# Nanobody mutations at the surface of thiamine S protein

The target is thiamine S protein, or possibly one domain of it. Its site spans several strands, nearby helices and loops, and the C-terminal tail. All structures and binding outcomes here are computed, and none has been measured experimentally.

Target sequence: MNVKLSGNLARFVNYKKELVLATAGLNTVHDALLKLVETYPALKDIVFDKAGRVKNGYLISLNGRRVDPNTHVEKIAESDCIDVFTAIAGG

Starting nanobody: QVQLQESGGGLVQPGGSLRLSCAASGDTSNVGDYGWYRQAPGHQRELVAVKYAIGGIYYTESVKGRFTISRDNARKMVYLQMNSLKPEDTAVYYCNAEAVYEDGGYLSRADYWGQGTQVTVSS

The two are predicted to dock like this:
């Protein structure tokens, strides 16, 4: 599966804006994000809080559709794409 | 749509200071992150500093302690204060804004760039 990051985060993943993750053993969007930060430890404290939840400041999409990764219910497939966005500062 | 215009570049001696400004216009309500990038001749554009919407600031290692990014939301301005300038800081500096749009439960991303401002550090 693919994970796309903001250009402002890409430097933590050696300037790769799009990453490929193996889906074996992964069931949910949350599992995929955990695998991502295990692969790129510099992202862990940027994306996750101390309680192991994705920080509320990030917006996450699965195939373009906004999801809440902290519900642990959004299932993934090999062809899926996850995008990680910064939150909107508010209008 | 967001438009960005940089200013404040110029020629300065080593050890000098410059303050870059980035004026944002248009609909900025969906912008999350503002950043400064730079590109020297023969090099790829590199990230210099970011002010994240979620809080926190990043500086590339070569500018830590010398550069400061700041933001004035009321005036829609982003600044880069550059102190103790070195010849290796010579580059075109670009302002960047990343916006996130949501429509019908779907998210999309747009990046906006200014035209750049030249900074030259030379005796």

Numbering is sequential along each chain, with no antibody scheme. In the starting model, the binder's CDR1, CDR2 and framework gather around target Asn8, while CDR3 lies across target Phe85 and reaches Arg66. Each candidate is compared with the baseline, the best design so far. Mutated residues always belong to the binder.

## 1. Positions 33, 52 and 102

The candidate has serine in place of Asp33, leucine in place of Tyr52 and aspartate in place of Glu102: predicted binding improves. Positions 33 and 52 give up hydrogen bonds to target Asn8, and Leu52 rests against target Thr86. Asp102 keeps the salt bridge to target Arg66. Binder Ile54 newly reaches target Ala87, Ile88 and Ala89, so added nonpolar contact may outweigh the lost bonds. All three mutations enter the baseline.

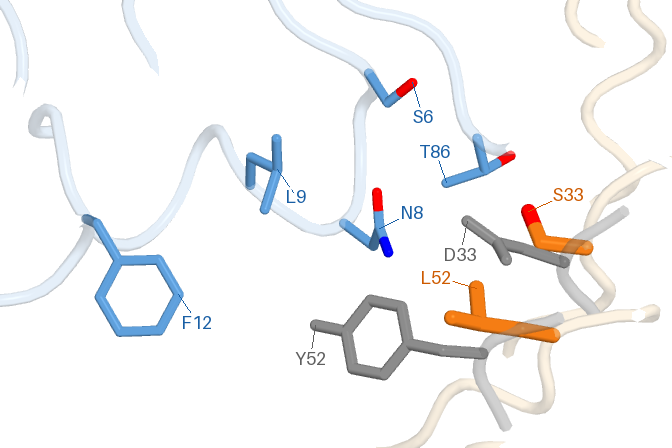
Leucine in place of Tyr52 and serine in place of Asp33 near target Asn8 and Thr86, with old side chains gray, new ones orange and target residues blue. In every panel, a dashed line is a polar contact in that particular model; the text counts only contacts that most of the models share.

## 2. Positions 50, 58 and 100

Introduced together, threonine in place of Val50, glutamate in place of Tyr58 and tryptophan in place of Val100 lower the modelled affinity. Thr50 still meets target Asn8, Glu58 adds a salt bridge to target Arg11, and Trp100 adds a hydrogen bond to the target Thr86 backbone. However, binder Lys64 approaches the like-charged Arg11 and binder Leu107 leaves target Leu59, which may offset those gains.

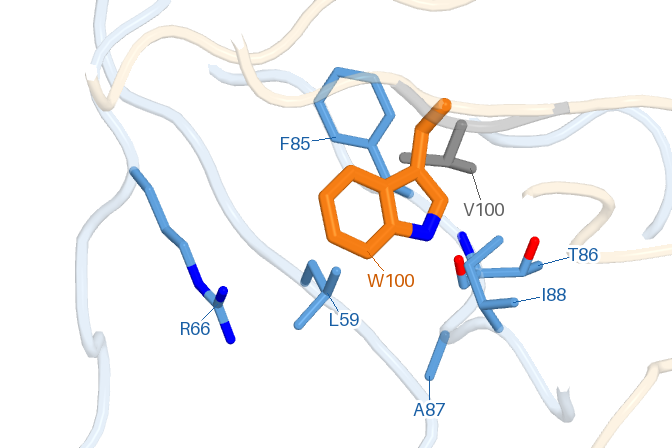
Tryptophan in place of Val100 near target Phe85, Thr86 and Ile88.

## 3. Positions 32, 52 and 98

Tyrosine in place of Gly32, glutamate in place of Leu52 and aspartate in place of Glu98 compromise predicted affinity. No reliable complex emerges. In the baseline, Glu98 hydrogen-bonds to target Ser6 and the Gly7 backbone, which a shorter aspartate might not reach.

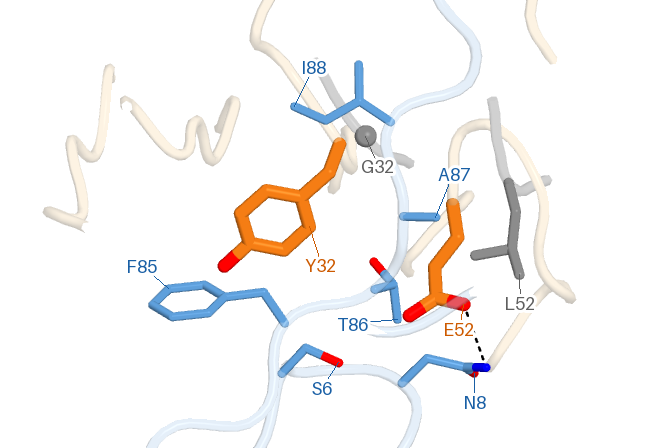
Tyrosine in place of Gly32 and glutamate in place of Leu52 near target Asn8 and Thr86.

## 4. Positions 29 and 31

With asparagine in place of Ser29 and isoleucine in place of Val31, computed affinity improves on the baseline. Both now brush target Ile88 and Ala89, where previously only Val31 grazed Ile88, while binder Tyr58 leaves target Arg11. Such faint contacts hardly explain the gain. Both mutations are carried forward.

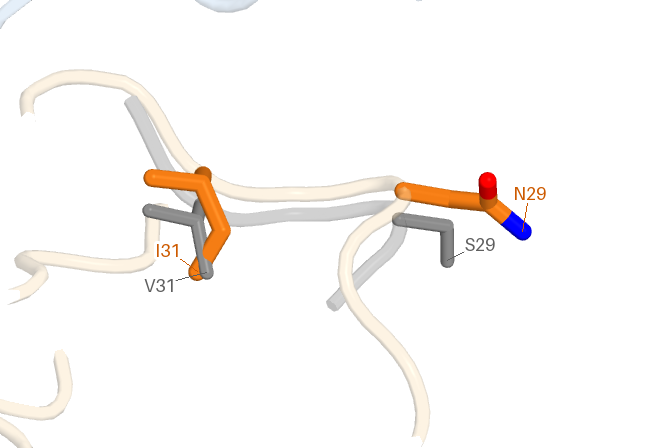
Isoleucine in place of Val31 and asparagine in place of Ser29, with no target residue close enough to draw.

## 5. Positions 32 and 53

For tryptophan in place of Gly32 and tyrosine in place of Ala53, the predicted outcome is a large loss of affinity. The binder cannot be placed with confidence. The small original residues sit by target Ile88, where there may be little room for aromatic rings.

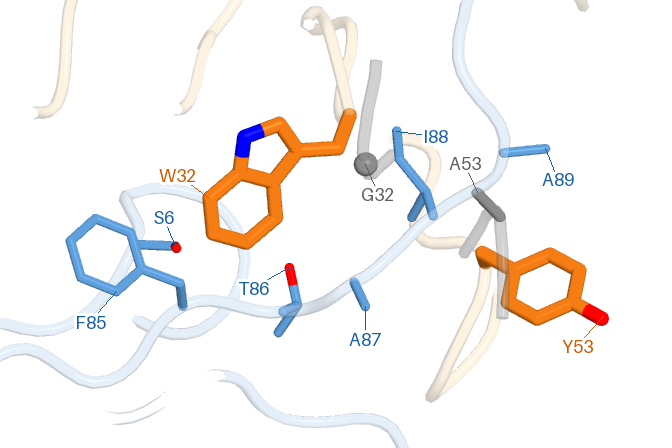
Tryptophan in place of Gly32 and tyrosine in place of Ala53 near target Thr86 to Ala89.

## 6. Positions 54 and 106

With glutamate in place of Ile54 and arginine in place of Tyr106, binding holds about steady in the model. Glu54 trades target Gly57 and Ala87 to Ala89 for Asn56. Arg106 loses target Arg65 but keeps Gly64 and hydrogen-bonds to the Asn63 backbone. Both positions appear to tolerate charge, and the baseline stands.

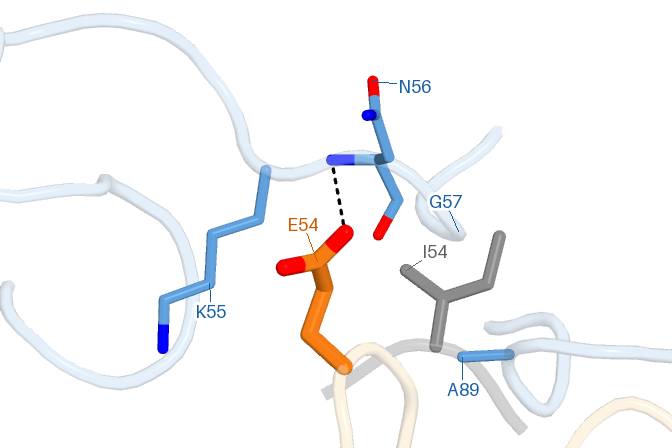
Glutamate in place of Ile54 near target Asn56 and Gly57, with the old binder laid onto the new pose.

## 7. Positions 105, 106 and 111

This candidate has tyrosine in place of Gly105, valine in place of Tyr106 and serine in place of Asp111: predicted binding worsens sharply. No dependable pose results. Asp111 has no stable target contact, but Gly105 bonds backbone to backbone with target Arg66, possibly in a conformation that suits glycine.

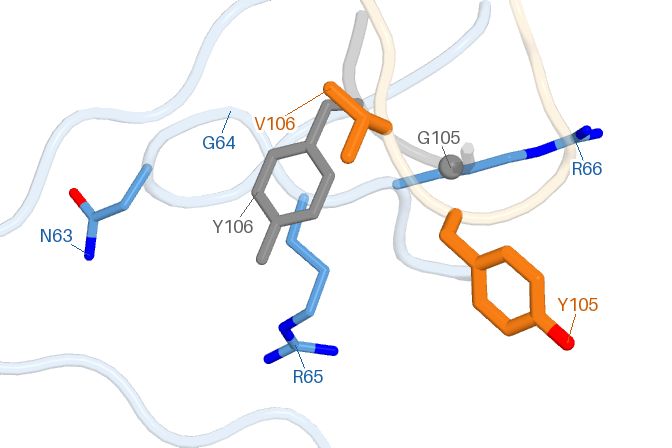
Tyrosine in place of Gly105 and valine in place of Tyr106 near target Gly64 to Arg66.

## 8. Positions 105 and 107

Serine in place of Gly105 and isoleucine in place of Leu107 give a much lower modelled affinity. The binder's placement becomes uncertain. Leu107 normally nestles among target Leu59, Ser61, Arg66 and Phe85 and forms a backbone hydrogen bond with Gly64. Isoleucine branches nearer the backbone and may fit poorly, though the loss of glycine could also be responsible.

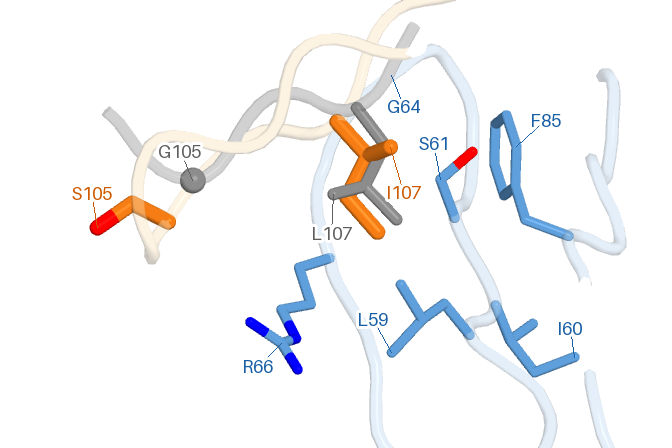
Isoleucine in place of Leu107 and serine in place of Gly105 near target Leu59, Arg66 and Phe85.

## 9. Positions 33, 105 and 106

Valine in place of Ser33, tryptophan in place of Gly105 and asparagine in place of Tyr106 severely compromise predicted affinity. There is no trustworthy structure to inspect. Ser33 only skims target Thr86 in the baseline, and suspicion again falls on replacing Gly105 beside target Arg66.

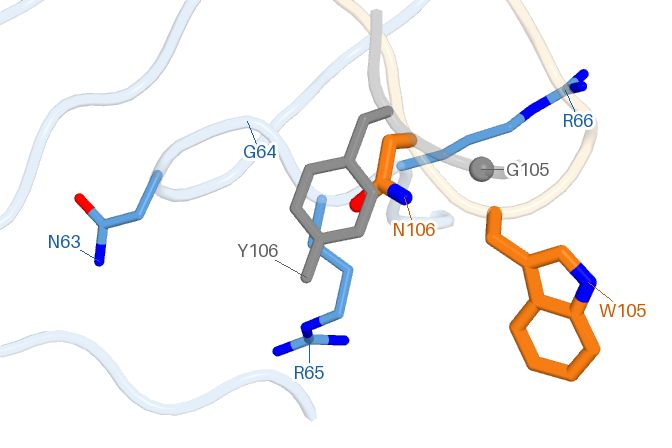
Asparagine in place of Tyr106 and tryptophan in place of Gly105 near target Asn63 to Arg66.

## 10. Positions 31, 98 and 107

With leucine in place of Ile31, tyrosine in place of Glu98 and glycine in place of Leu107, computed affinity falls far below the baseline. The pose is unresolved. The candidate removes both the carboxylate that bonds to target Ser6 and the side chain resting on target Leu59 and Phe85, and either loss could matter.

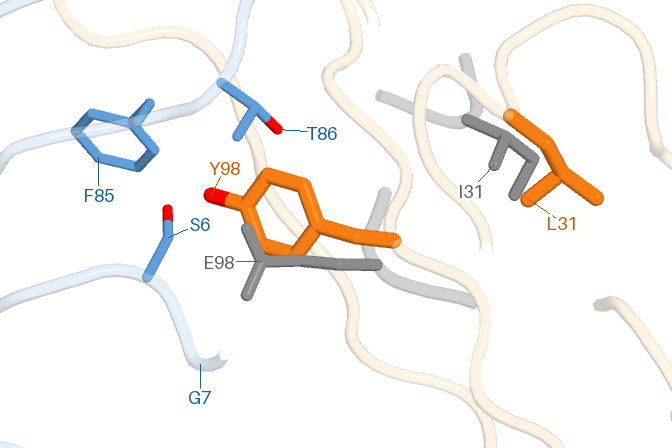
Tyrosine in place of Glu98 and leucine in place of Ile31, laid onto the earlier pose near target Ser6 and Gly7.

## 11. Positions 31, 100 and 111

For valine in place of Ile31, glutamate in place of Val100 and glutamine in place of Asp111, the prediction is a large loss of affinity. No convincing complex forms. Valine occupies position 31 in earlier designs that do dock, so the likelier problem is a charge where Val100 meets the nonpolar ring of target Phe85.

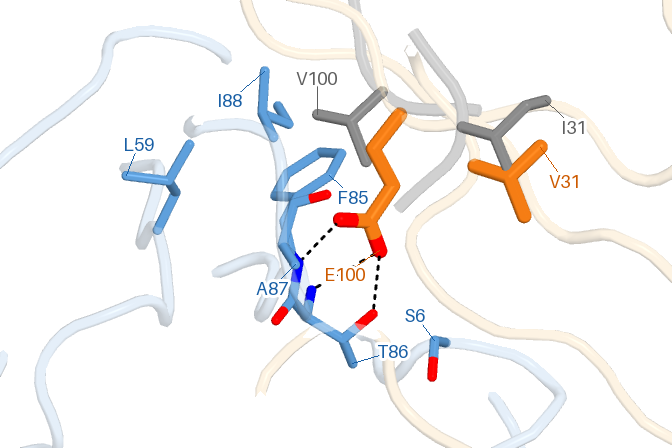
Glutamate in place of Val100 and valine in place of Ile31, with target Phe85 and Ile88.

## 12. Positions 58, 107 and 108

With methionine in place of Tyr58, alanine in place of Leu107 and aspartate in place of Ser108, binding drops steeply in the model. No pose is credible. Alanine probably cannot fill the space Leu107 occupies, and Asp108 puts a charge near target Phe85. The effect at position 58, beside target Ile46, cannot be separated out.

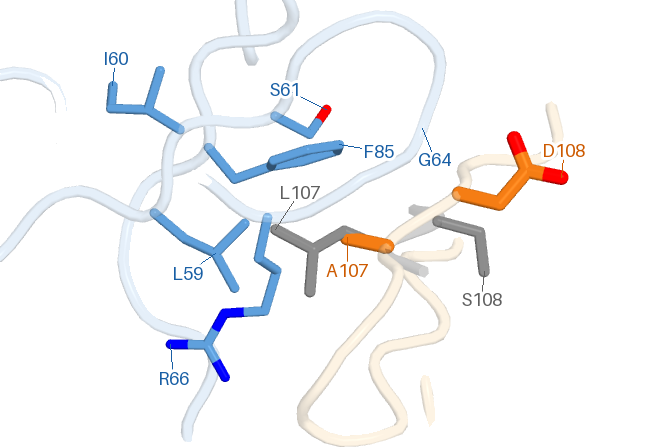
Alanine in place of Leu107 and aspartate in place of Ser108 near target Leu59 and Phe85.

## 13. Positions 50, 54 and 108

Here the binder has proline in place of Val50, leucine in place of Ile54 and glycine in place of Ser108: predicted binding worsens greatly. Leu54 loses target Ala87 and Ile88, while the other two keep their contacts with target Asn8 and Phe85. These small changes do not explain the decline, although proline and glycine may disturb the binder's own backbone.

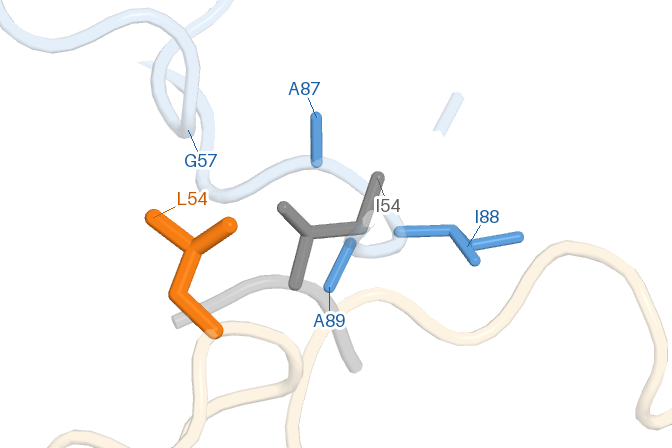
Leucine in place of Ile54 near target Gly57 and Ala87 to Ala89.

## 14. Positions 31, 50 and 54

Tryptophan in place of Ile31, asparagine in place of Val50 and tyrosine in place of Ile54 leave modelled affinity roughly conserved. Trp31 loses target Ala89, Asn50 loosens on target Asn8, and Tyr54 loses target Ile88. New contacts may compensate, including binder Leu52 with Asn8 and binder Gln44 with target Asn14. The baseline is unchanged.

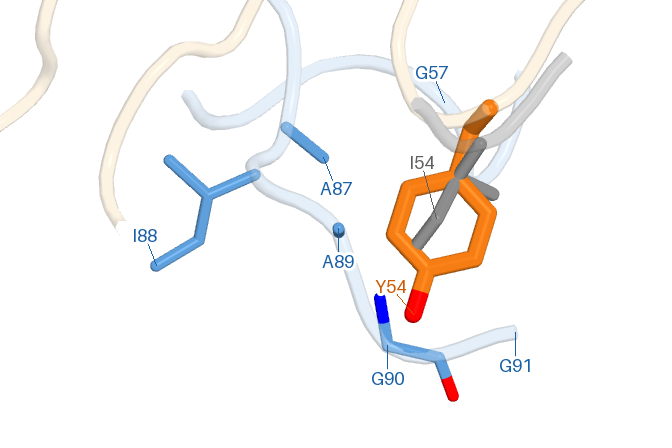
Tyrosine in place of Ile54 near target Gly57, Ala87 and Ala89.

## 15. Positions 58, 102 and 103

Methionine in place of Tyr58, glutamate in place of Asp102 and glutamate in place of Asp103 boost predicted affinity. Where tyrosine meets only target Ile46, Met58 also reaches Leu9 and Phe12, a nonpolar patch that plausibly suits its flexible chain. Glu102 retains the salt bridge to target Arg66, and position 103 still has no stable contact. Methionine is the likeliest contributor, though it is not isolated. All three mutations join the baseline.

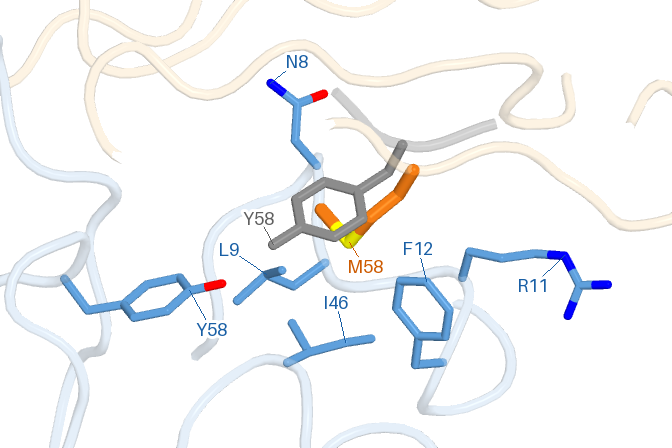
Methionine in place of binder Tyr58 near target Leu9, Phe12 and Ile46.

## 16. Positions 32, 34 and 50

With serine in place of Gly32, arginine in place of Tyr34 and threonine in place of Val50, computed affinity declines sharply. Ser32 hydrogen-bonds to target Thr86 and Arg34 to the target Gly91 backbone. Thr50 stays against target Asn8, but binder Tyr37 and Asn96 lose their hydrogen bonds to it. New bonds toward the tail seem a poor exchange.

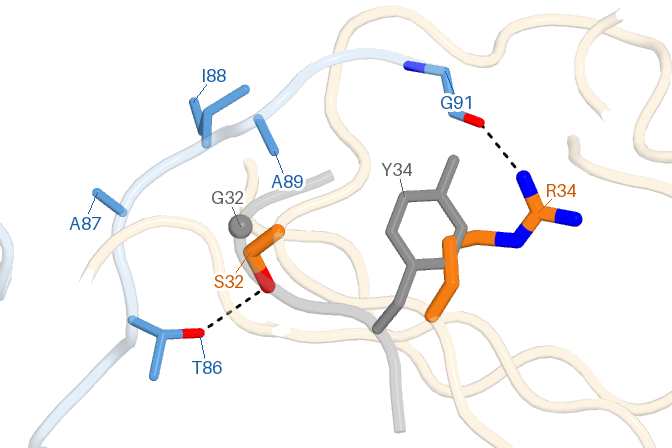
Serine in place of Gly32 and arginine in place of Tyr34 near target Thr86 and Gly91.

## 17. Positions 31 and 58

For phenylalanine in place of Ile31 and leucine in place of Met58, the predicted outcome is a loss of affinity. Phe31 no longer brushes target Ala89. Leu58 keeps target Phe12 but loses Leu9 and Ile46, suggesting that this branched chain lacks methionine's reach.

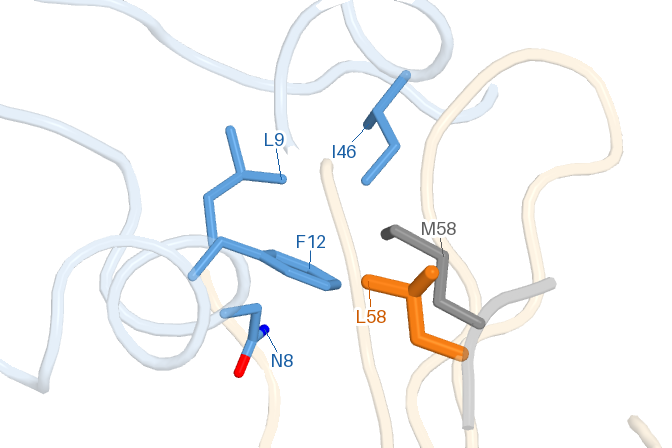
Leucine in place of Met58 near target Leu9, Phe12 and Ile46.

## 18. Positions 32, 58 and 96

With tyrosine in place of Gly32, leucine in place of Met58 and aspartate in place of Asn96, binding drops heavily in the model. Tyr32 meets target Ser6 and Phe85, but Leu58 leaves the nonpolar patch and Asp96 loses the hydrogen bond to target Asn8. Binder Arg109 also releases the target Val84 backbone, suggesting a wider disturbance.

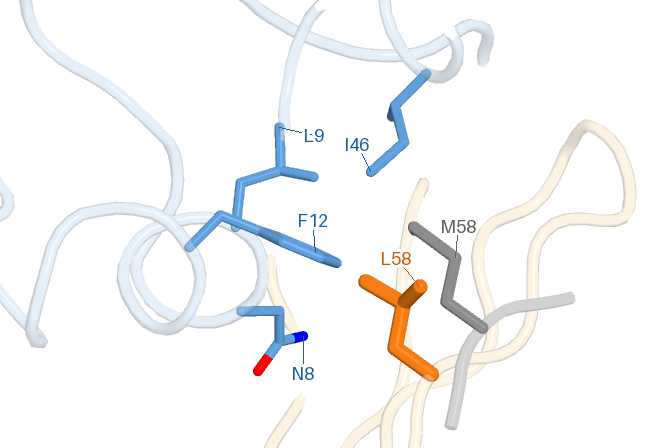
Leucine in place of Met58, with target Asn8, Leu9, Phe12 and Ile46.

## 19. Positions 31 and 106

The candidate has leucine in place of Ile31 and asparagine in place of Tyr106: predicted binding worsens. Leu31 loses its light touch on target Ala89, and Asn106 keeps target Gly64 but loses Arg65. Arg106 also gives up that contact in candidate 6 without an overall penalty, but adds a hydrogen bond that asparagine lacks.

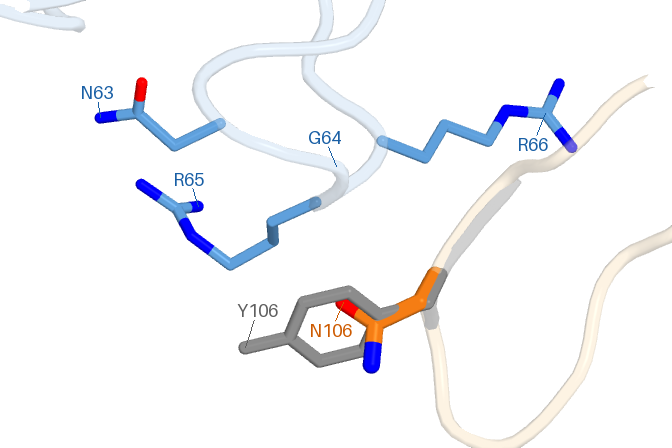
Asparagine in place of Tyr106 near target Gly64 and Arg65.

## The final design and what the target favors

Candidate 15 is the best overall. It differs from the start by Asn29, Ile31, Ser33, Leu52, Met58 and Glu103. Its predicted binding is far better than the start's, and its modelled interface is moderately confident.

Final nanobody: QVQLQESGGGLVQPGGSLRLSCAASGDTNNIGSYGWYRQAPGHQRELVAVKLAIGGIMYTESVKGRFTISRDNARKMVYLQMNSLKPEDTAVYYCNAEAVYEEGGYLSRADYWGQGTQVTVSS

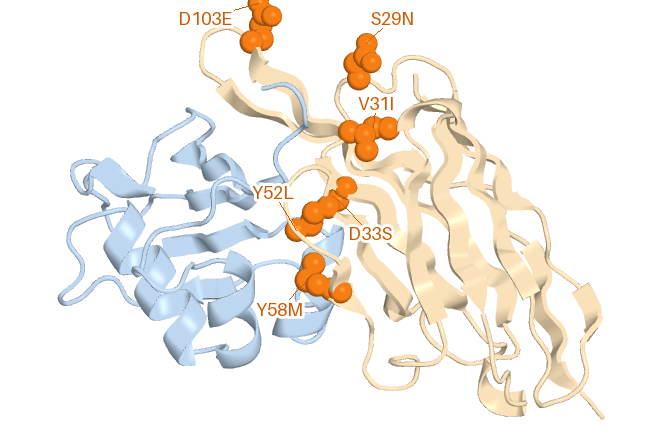
The final complex, with the target pale blue, the binder pale orange and side chains that differ from the start as orange spheres.

The predictions favor a CDR3 with Gly105 and Leu107 bonded to the backbone of target Arg66 and Gly64, and with Leu107 and nonpolar Val100 against target Phe85. Around that core, an acid at binder position 102 pairs with target Arg66, binder Arg109 with target Asp83, and binder Glu98 with target Ser6. Target Asn8 takes hydrogen bonds from binder Ser33, Tyr37 and Asn96. Flexible, nonpolar Met58 covers target Leu9, Phe12 and Ile46, while binder position 54 accepts varied side chains.

Because mutations come in groups, individual blame remains an inference. Even so, the predictions argue against replacing binder Gly32, Gly105 or Leu107, placing acids against target Phe85, and giving up hydrogen bonds to target Asn8 for new ones at the tip of the tail.